Client: My target is shikimate kinase from Cytophagales: MGDKIVLIGLPGSGKSTLGKQLSLNLHYPFYDLDELIVDHIGCSIAQFFNEKDELQFRILESTMLNKTLLLDGPLVLSTGGGAPCFYDNIELINTYSTSIYIDVPDKVLVKRLMNNAGGERPMFYKLPESAVKNKILTLKQAREEFYNQAKIKLSGADISTELIVSALGKFKS

My starting design is a 78-residue minibinder: QPPYRERRRRRRARREFKRAVKEIKEALREMKQGKATKKQIEKLIKMLKEAFRNVKKLGSRRSYKIFASLFEQLLRLI

A model of the two together, with the target as the first chain:
């Protein structure tokens, strides 16, 4: 089965960057759930939403998540911000992996999303700062109950791979 | 909990797993021959997730491989 580590959190938290860095440190393969989905459907997630609907995306997302959790051997997986919040996804993540909530302060998330222009995330595309802030607050209110079910919660503006490795060591001992 | 109750739970889980796998395979076969509706896909996913909770209780690598294959087959349909 292997040691599986799943990073969850709001958009802009740096899950994919941290996950990639962590995987290099642990010598585990790294997967980004949104990238797996894009590879499977052959188009962007935004285009998929426009051509299908959110229900079909959430079914595909949950199916891909579950398949990935059953891969043989160890891995590090970063998920999109919504993935833990639908169906029984957080329960299954916690059944088959060590989940880590990357809890970055709202103000830092807004700053990061504004600096990247939100171009990689359809929900933040070309929005003014006040709209980005309102969306982050709304998402946090709706989603935090799922993120707080993670086995490990790390809070701060600059969460490092060293902090994650230390937390994993303490959790597993 | 006494070992008797734990063994009883494992036997029930094994029976439920086998039944669920059979039903899932039948549903997948039907969906391969026809156009799947959203409701059929949602129903199949509920069946898969219910059985998936029991896979860890069985703890066998074979049961994990069976379920990985079932999810892969579902991915090809959606």
């Amino acid at each position: 089965m292997g040691d599986k580590i799943v990073l969850i959190g709001l958009p802009g938290s740096g899950k994919s960057t941290l996950g990639k860095q962590l995987s290099l440190n642990l010598h585990y393969p790294f997967y980004d759930l949104d990238e797996l989905i894009v590879d499977h459907i052959g188009c962007s997630i935004a285009q998929f939403f426009n051509e299908k609907d959110e229900l079909q995306f959430r079914i595909l997302e949950s199916t891909m998540l579950n398949k990935t959790l059953l891969l043989d051997g160890p891995l590090v997986l970063s998920t999109g911000g919504g993935a833990p919040c639908f169906y029984d996804n957080i329960e299954l993540i916690n059944t088959y992996s060590t989940s880590i909530y990357i809890d970055v302060p709202d103000k830092v998330l807004v700053k990061r999303l504004m600096n990247n222009a939100g171009g990689e995330r359809p929900m933040f595309y070309k929005l003014p700062e006040s709209a980005v802030k309102n969306k982050i607050l709304t998402l946090k209110q709706a989603r935090e109950e799922f993120y707080n079910q993670a086995k490990i919660k790390l809070s701060g503006a600059d969460i490092s791979t060293e902090l994650i490795v230390s937390a994993l060591g303490k959790f597993k001992s | 909990q006494p070992p008797y109750r734990e063994r009883r739970r494992r036997r029930r889980a094994r029976r439920e797993f086998k039944r669920a796998v059979k039903e899932i395979k039948e549903a997948l076969r039907e969906m391969k021959q026809g156009k799947a509706t959203k409701k059929q896909i949602e129903k199949l996913i509920k069946m898969l997730k219910e059985a998936f909770r029991n896979v860890k209780k069985l703890g066998s690598r074979r049961s994990y491989k069976i379920f990985a294959s079932l999810f892969e087959q579902l991915l090809r349909l959606i």

How does it sit on the target?

Consultant: It has no reliable placement. Every structure and effect we discuss is computed rather than measured, resting on how a prediction rates the interface.

Client: What happens with K49R and L74R?

Consultant: The predicted effect is negative. Binder position 49 in helix 2 stays positively charged, while position 74 in helix 3 goes from hydrophobic to charged. Neither design docks convincingly, so contacts cannot explain it.

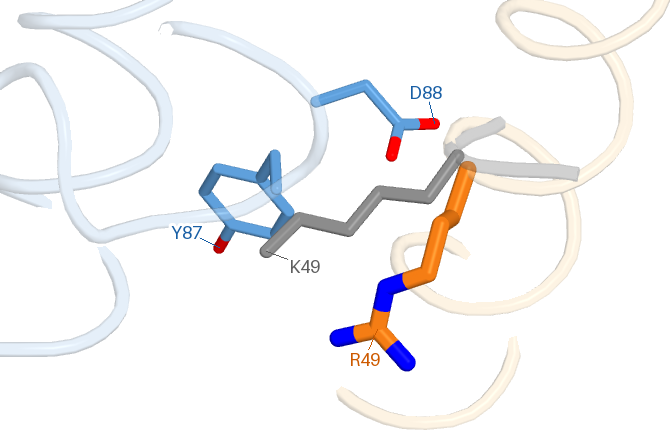
K49R near target Tyr87 and Asp88, with the old binder overlaid on the new pose, the old side chain gray, the new one orange and target residues blue. Here and below, any dashes link polar atoms that lie close in one sampled model; the discussion ignores those that don't recur across predictions.

Client: And K38D with I78L?

Consultant: Also negative. This reverses a charge in helix 2 and reshapes the binder's last side chain, with no settled pose to interpret.

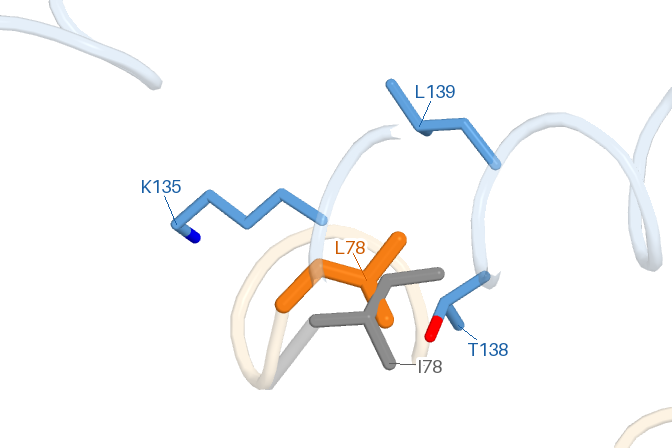
I78L near target Lys135, Thr138 and Leu139, with the old binder overlaid on the new pose.

Client: Suppose I78L comes with F71E instead?

Consultant: That mutant comes out negative too. An acid replaces an aromatic ring in helix 3, and the placement stays uncertain. The starting design remains the current lead.

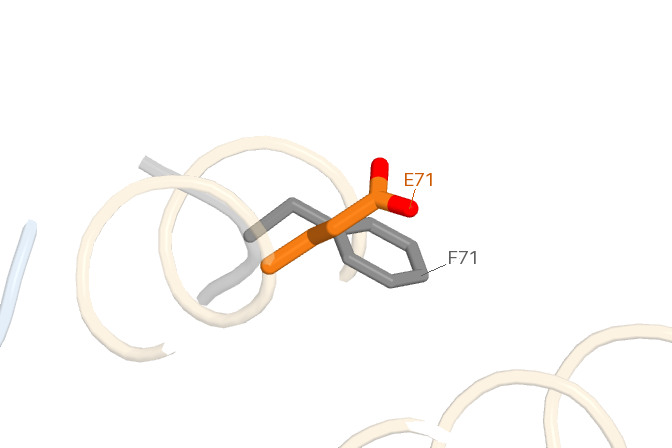
F71E, with the old binder overlaid on the new pose and no target residue near enough to draw.

Client: What about Y64R alone?

Consultant: The predicted effect is positive. The binder now takes a defined position, with its Arg64, in helix 3, lying against target Met1 and Leu70. Arginine's long stem may suit those hydrophobic neighbors while its charge stays exposed. This becomes the current lead.

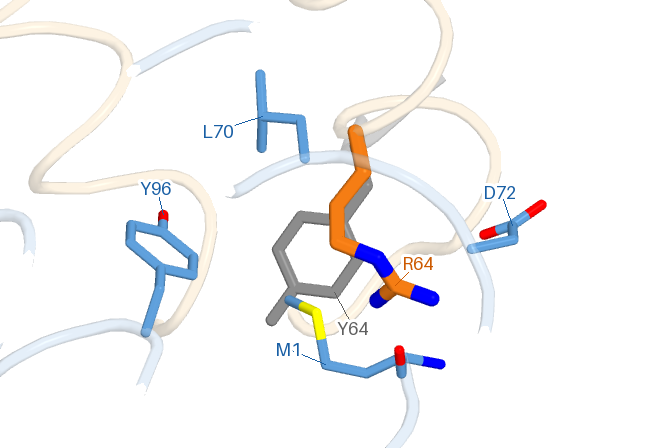
Y64R with target Met1, Leu70, Asp72 and Tyr96.

Client: How do I41L and L75A do on top of that?

Consultant: Their effect is positive, and both carry forward. In helix 2, binder Ile41 rests on target Ile59, whereas Leu41 only grazes it and Gln56. In helix 3, binder Ala75 keeps a backbone hydrogen bond to target His40 but gives up leucine's packing against Thr63 and Met64.

The gains lie elsewhere: binder Ile45 meets target Thr63, binder Lys49 hydrogen-bonds to the target's Tyr87 backbone, and binder Ile78 reaches target Phe48. Less bulk may let the helices settle differently, though neither change can be credited alone.

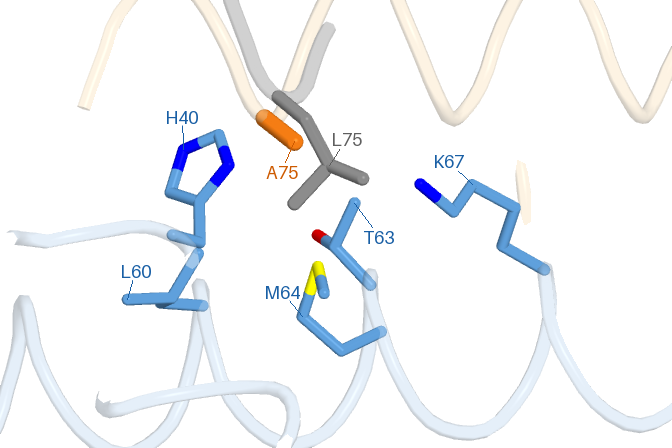
L75A among target His40, Thr63 and Met64.

Client: What do L41V and E42M give?

Consultant: A strongly negative effect. In the current lead, Leu41 sits at the interface's edge and Glu42 just brushes target Leu55, Ile59 and Tyr87, yet the mutant loses its defined placement. Such light contacts hardly explain that; valine's poorer fit to helices might contribute.

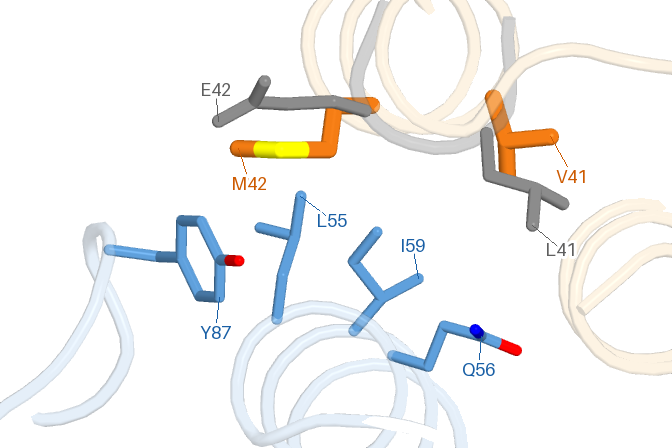
E42M and L41V with target Leu55, Gln56, Ile59 and Tyr87.

Client: And A75H?

Consultant: The prediction is strongly negative. Binder Ala75 bonds to target His40 through its backbone, and with histidine no dependable pose remains. Leucine here does allow docking, so I suspect the ring's shape or polarity rather than size alone.

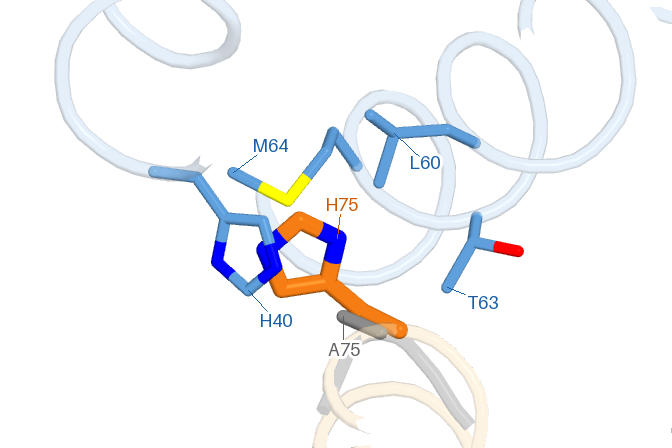
A75H overlaid on the earlier pose, near target His40, Leu60, Thr63 and Met64.

Client: How about K56Y with F71Q?

Consultant: Negative, so the current lead stands. Binder Tyr56 lies against target Met1 and Tyr96, but lacks lysine's hydrogen bonds to Tyr96 and the Thr95 backbone. Binder Phe71 covers target Thr63, Asn66, Lys67 and Leu70; glutamine adds a bond to the Thr63 backbone but leaves Asn66 and Leu70. Other contacts shift too. The lost bonds and hydrophobic cover may outweigh the gains.

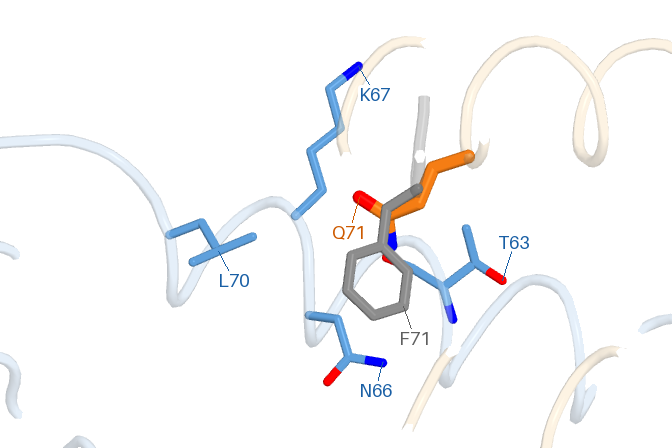
F71Q with target Thr63, Asn66, Lys67 and Leu70.

Client: What of E42Y and K49R?

Consultant: Together they have a large negative effect. Binder Tyr42 scarcely reaches target Ile59. Binder Arg49 forms a salt bridge with target Asp88, but loses lysine's hydrogen bonds to Ser62, Asn89 and the Tyr87 backbone, and its packing against Leu92. Binder Ile45, Arg53 and Lys56 also lose contacts, suggesting that helix 2 sits less snugly.

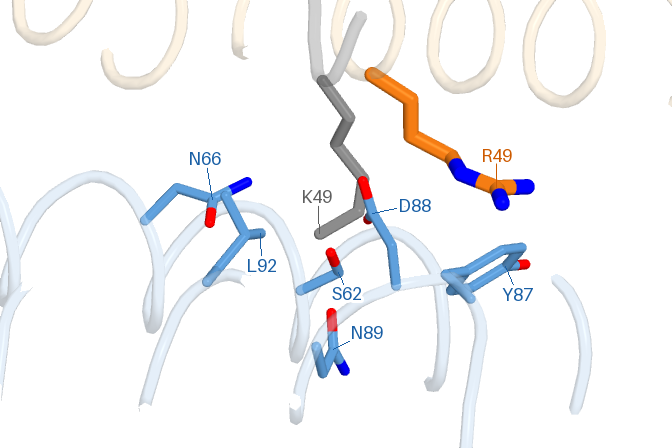
K49R among target Ser62, Tyr87, Asp88, Asn89 and Leu92.

Client: And L41H with R53K?

Consultant: Strongly negative. In the current lead, Arg53 in helix 2 pairs with target Asp88 and Glu91 and leans on Leu92; the mutant cannot be placed reliably. Lysine may span those acids less well, or histidine may be unsuitable near target Ile59.

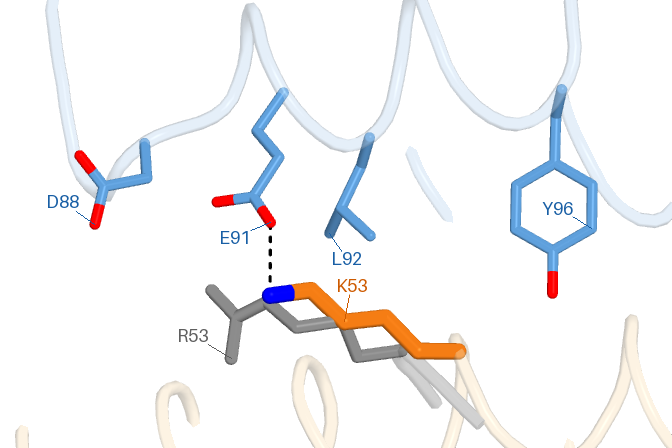
R53K with target Asp88, Glu91 and Leu92.

Client: What does I78R do?

Consultant: Its predicted effect is strongly negative. The binder's terminal Ile78 nestles against target Phe48, Ile59 and Leu60, with a backbone hydrogen bond to Lys52. With arginine the docking becomes uncertain, plausibly because this oily patch accommodates a charge poorly.

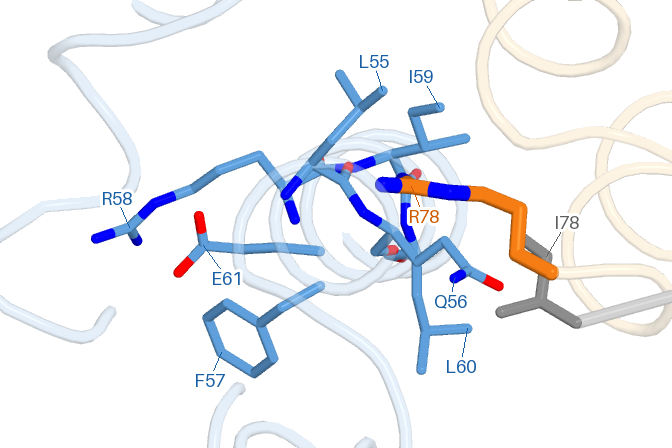
I78R overlaid on the earlier pose, near target Gln56, Ile59 and Leu60.

Client: And I45H?

Consultant: Positive, giving a new current lead. Binder Ile45 touches target Ile59, Ser62, Thr63 and Tyr87. Histidine keeps the packing against Ile59 and Tyr87 and adds a hydrogen bond to Ser62, so a polar ring seems to suit this mixed surface. Binder Glu42 also settles onto target Leu55, although binder Lys49 and Phe52 give up some contacts.

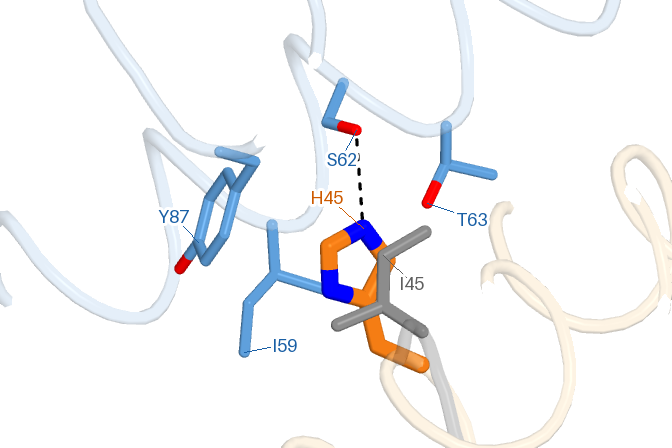
I45H with target Ile59, Ser62, Thr63 and Tyr87.

Client: What happens with R53M?

Consultant: The effect is neutral, and arginine stays. Binder Met53 trades a salt bridge with target Asp88 for packing against Glu91 and Leu92, which apparently compensates.

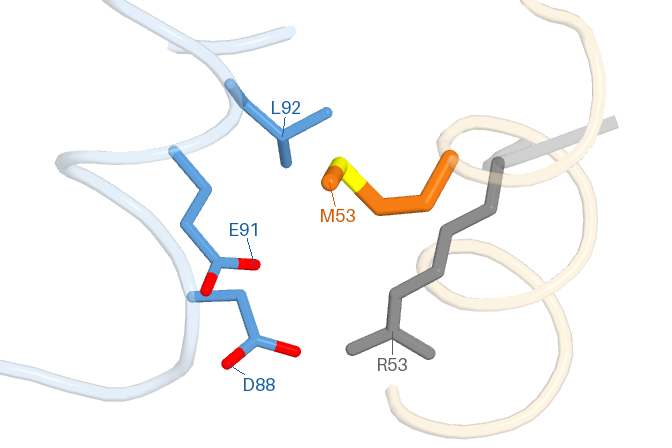
R53M with target Asp88, Glu91 and Leu92.

Client: Then R53Y with L74R?

Consultant: That pair is strongly negative. It removes binder Arg53's charge beside target Asp88 and puts a charge where binder Leu74 rests on target Thr63. No clear pose survives, and either change could be responsible.

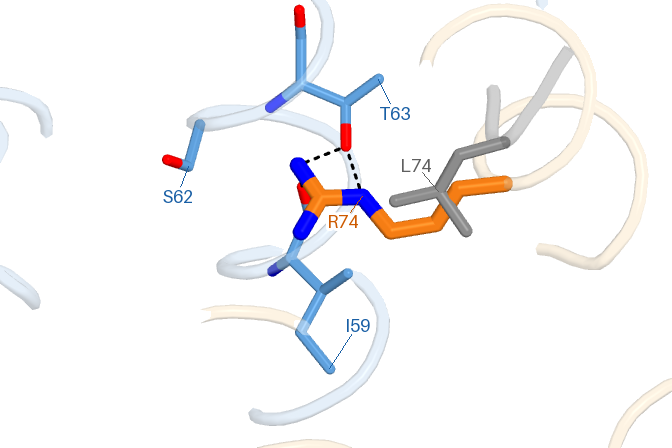
L74R with target Ile59, Ser62 and Thr63.

Client: How do F52M and L77F fare?

Consultant: The predicted effect is positive, and both join the current lead. Binder Met52 retains phenylalanine's contacts with target Asn66, Leu70, Leu92 and Tyr96, reaches Leu69 as well, and restores a backbone hydrogen bond to Tyr96. A flexible chain may fit this hydrophobic patch better.

Binder Arg61 and Arg64 now engage target Asp72, while binder Lys38 and Ala68 lose some packing. Binder position 77 makes no lasting target contact before or after, but an indirect contribution remains possible.

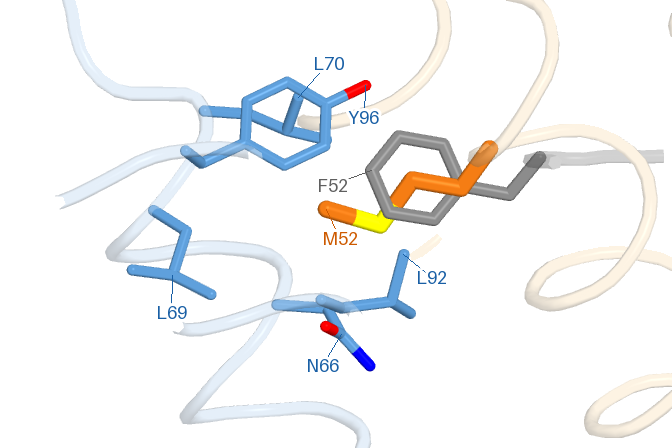
F52M among target Asn66, Leu69, Leu70, Leu92 and Tyr96.

Client: What about K49F with I78L?

Consultant: Essentially neutral, so neither is kept. Binder Phe49 lies against target Tyr87, Asp88, Asn89 and Leu92 without lysine's hydrogen bonds or salt bridge, and binder Arg53 loses its bridge too. Binder Leu78 holds target Ile59 and Leu60 but releases Phe48 and Lys52. Aromatic packing may offset these losses.

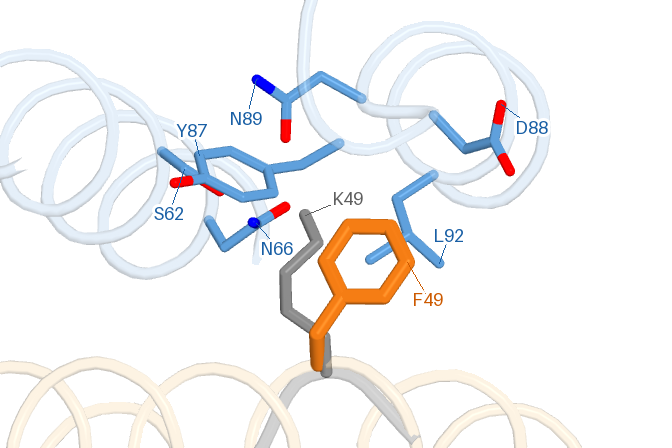
K49F among target Tyr87, Asp88, Asn89 and Leu92.

Client: And F67L?

Consultant: The effect is positive, and the change is kept. In helix 3, binder Phe67 only skims target Leu70, whereas Leu67 and its neighbor Ala68 both sit against it. The smaller side chain may let the helix approach more closely, even though binder Lys49 loses hydrogen bonds to target Ser62 and Asn89.

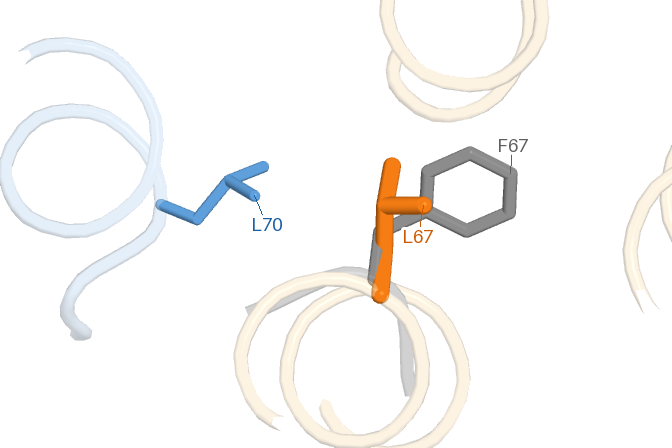
F67L beside target Leu70.

Client: Which design is best overall?

Consultant: The one carrying I41L, I45H, F52M, Y64R, F67L, L75A and L77F: QPPYRERRRRRRARREFKRAVKEIKEALREMKQGKATKKQLEKLHKMLKEAMRNVKKLGSRRSRKILASLFEQLARFI

It is predicted to be far better than the start, with a confidently modelled interface along helices 2 and 3.

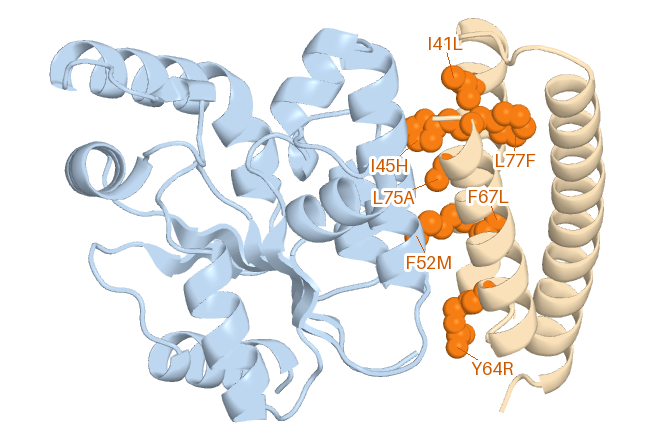
The final complex, with the target pale blue, the binder pale orange and side chains that differ from the start as orange spheres.

Client: So what does this target want from a binder?

Consultant: The predictions favor hydrophobic cover in two places. Around target Leu70, that means methionine at binder position 52, leucine at 67 and phenylalanine at 71. At target Phe48, Ile59 and Leu60, it means an aliphatic residue such as isoleucine at binder position 78. Between them, they favor binder His45 bonding to target Ser62, and a small Ala75 with its backbone against target His40.

Charged partners surround this core: binder Arg61 and Arg64 for target Asp72, binder Lys38 for target Asp53, and binder Glu72 for target Lys67. Binder Lys56 adds hydrogen bonds at target Thr95 and Tyr96. Binder Lys49 and Arg53 meet the acidic patch at target Asp88 and Glu91, though hydrophobic packing appears able to stand in for either.

The predictions argue most directly against arginine at binder position 78 and histidine at 75. Polar residues at 71, arginine at 49 or 74, valine or histidine at 41 and large hydrophobic residues at 42 also look unfavorable, but that evidence comes only from paired changes.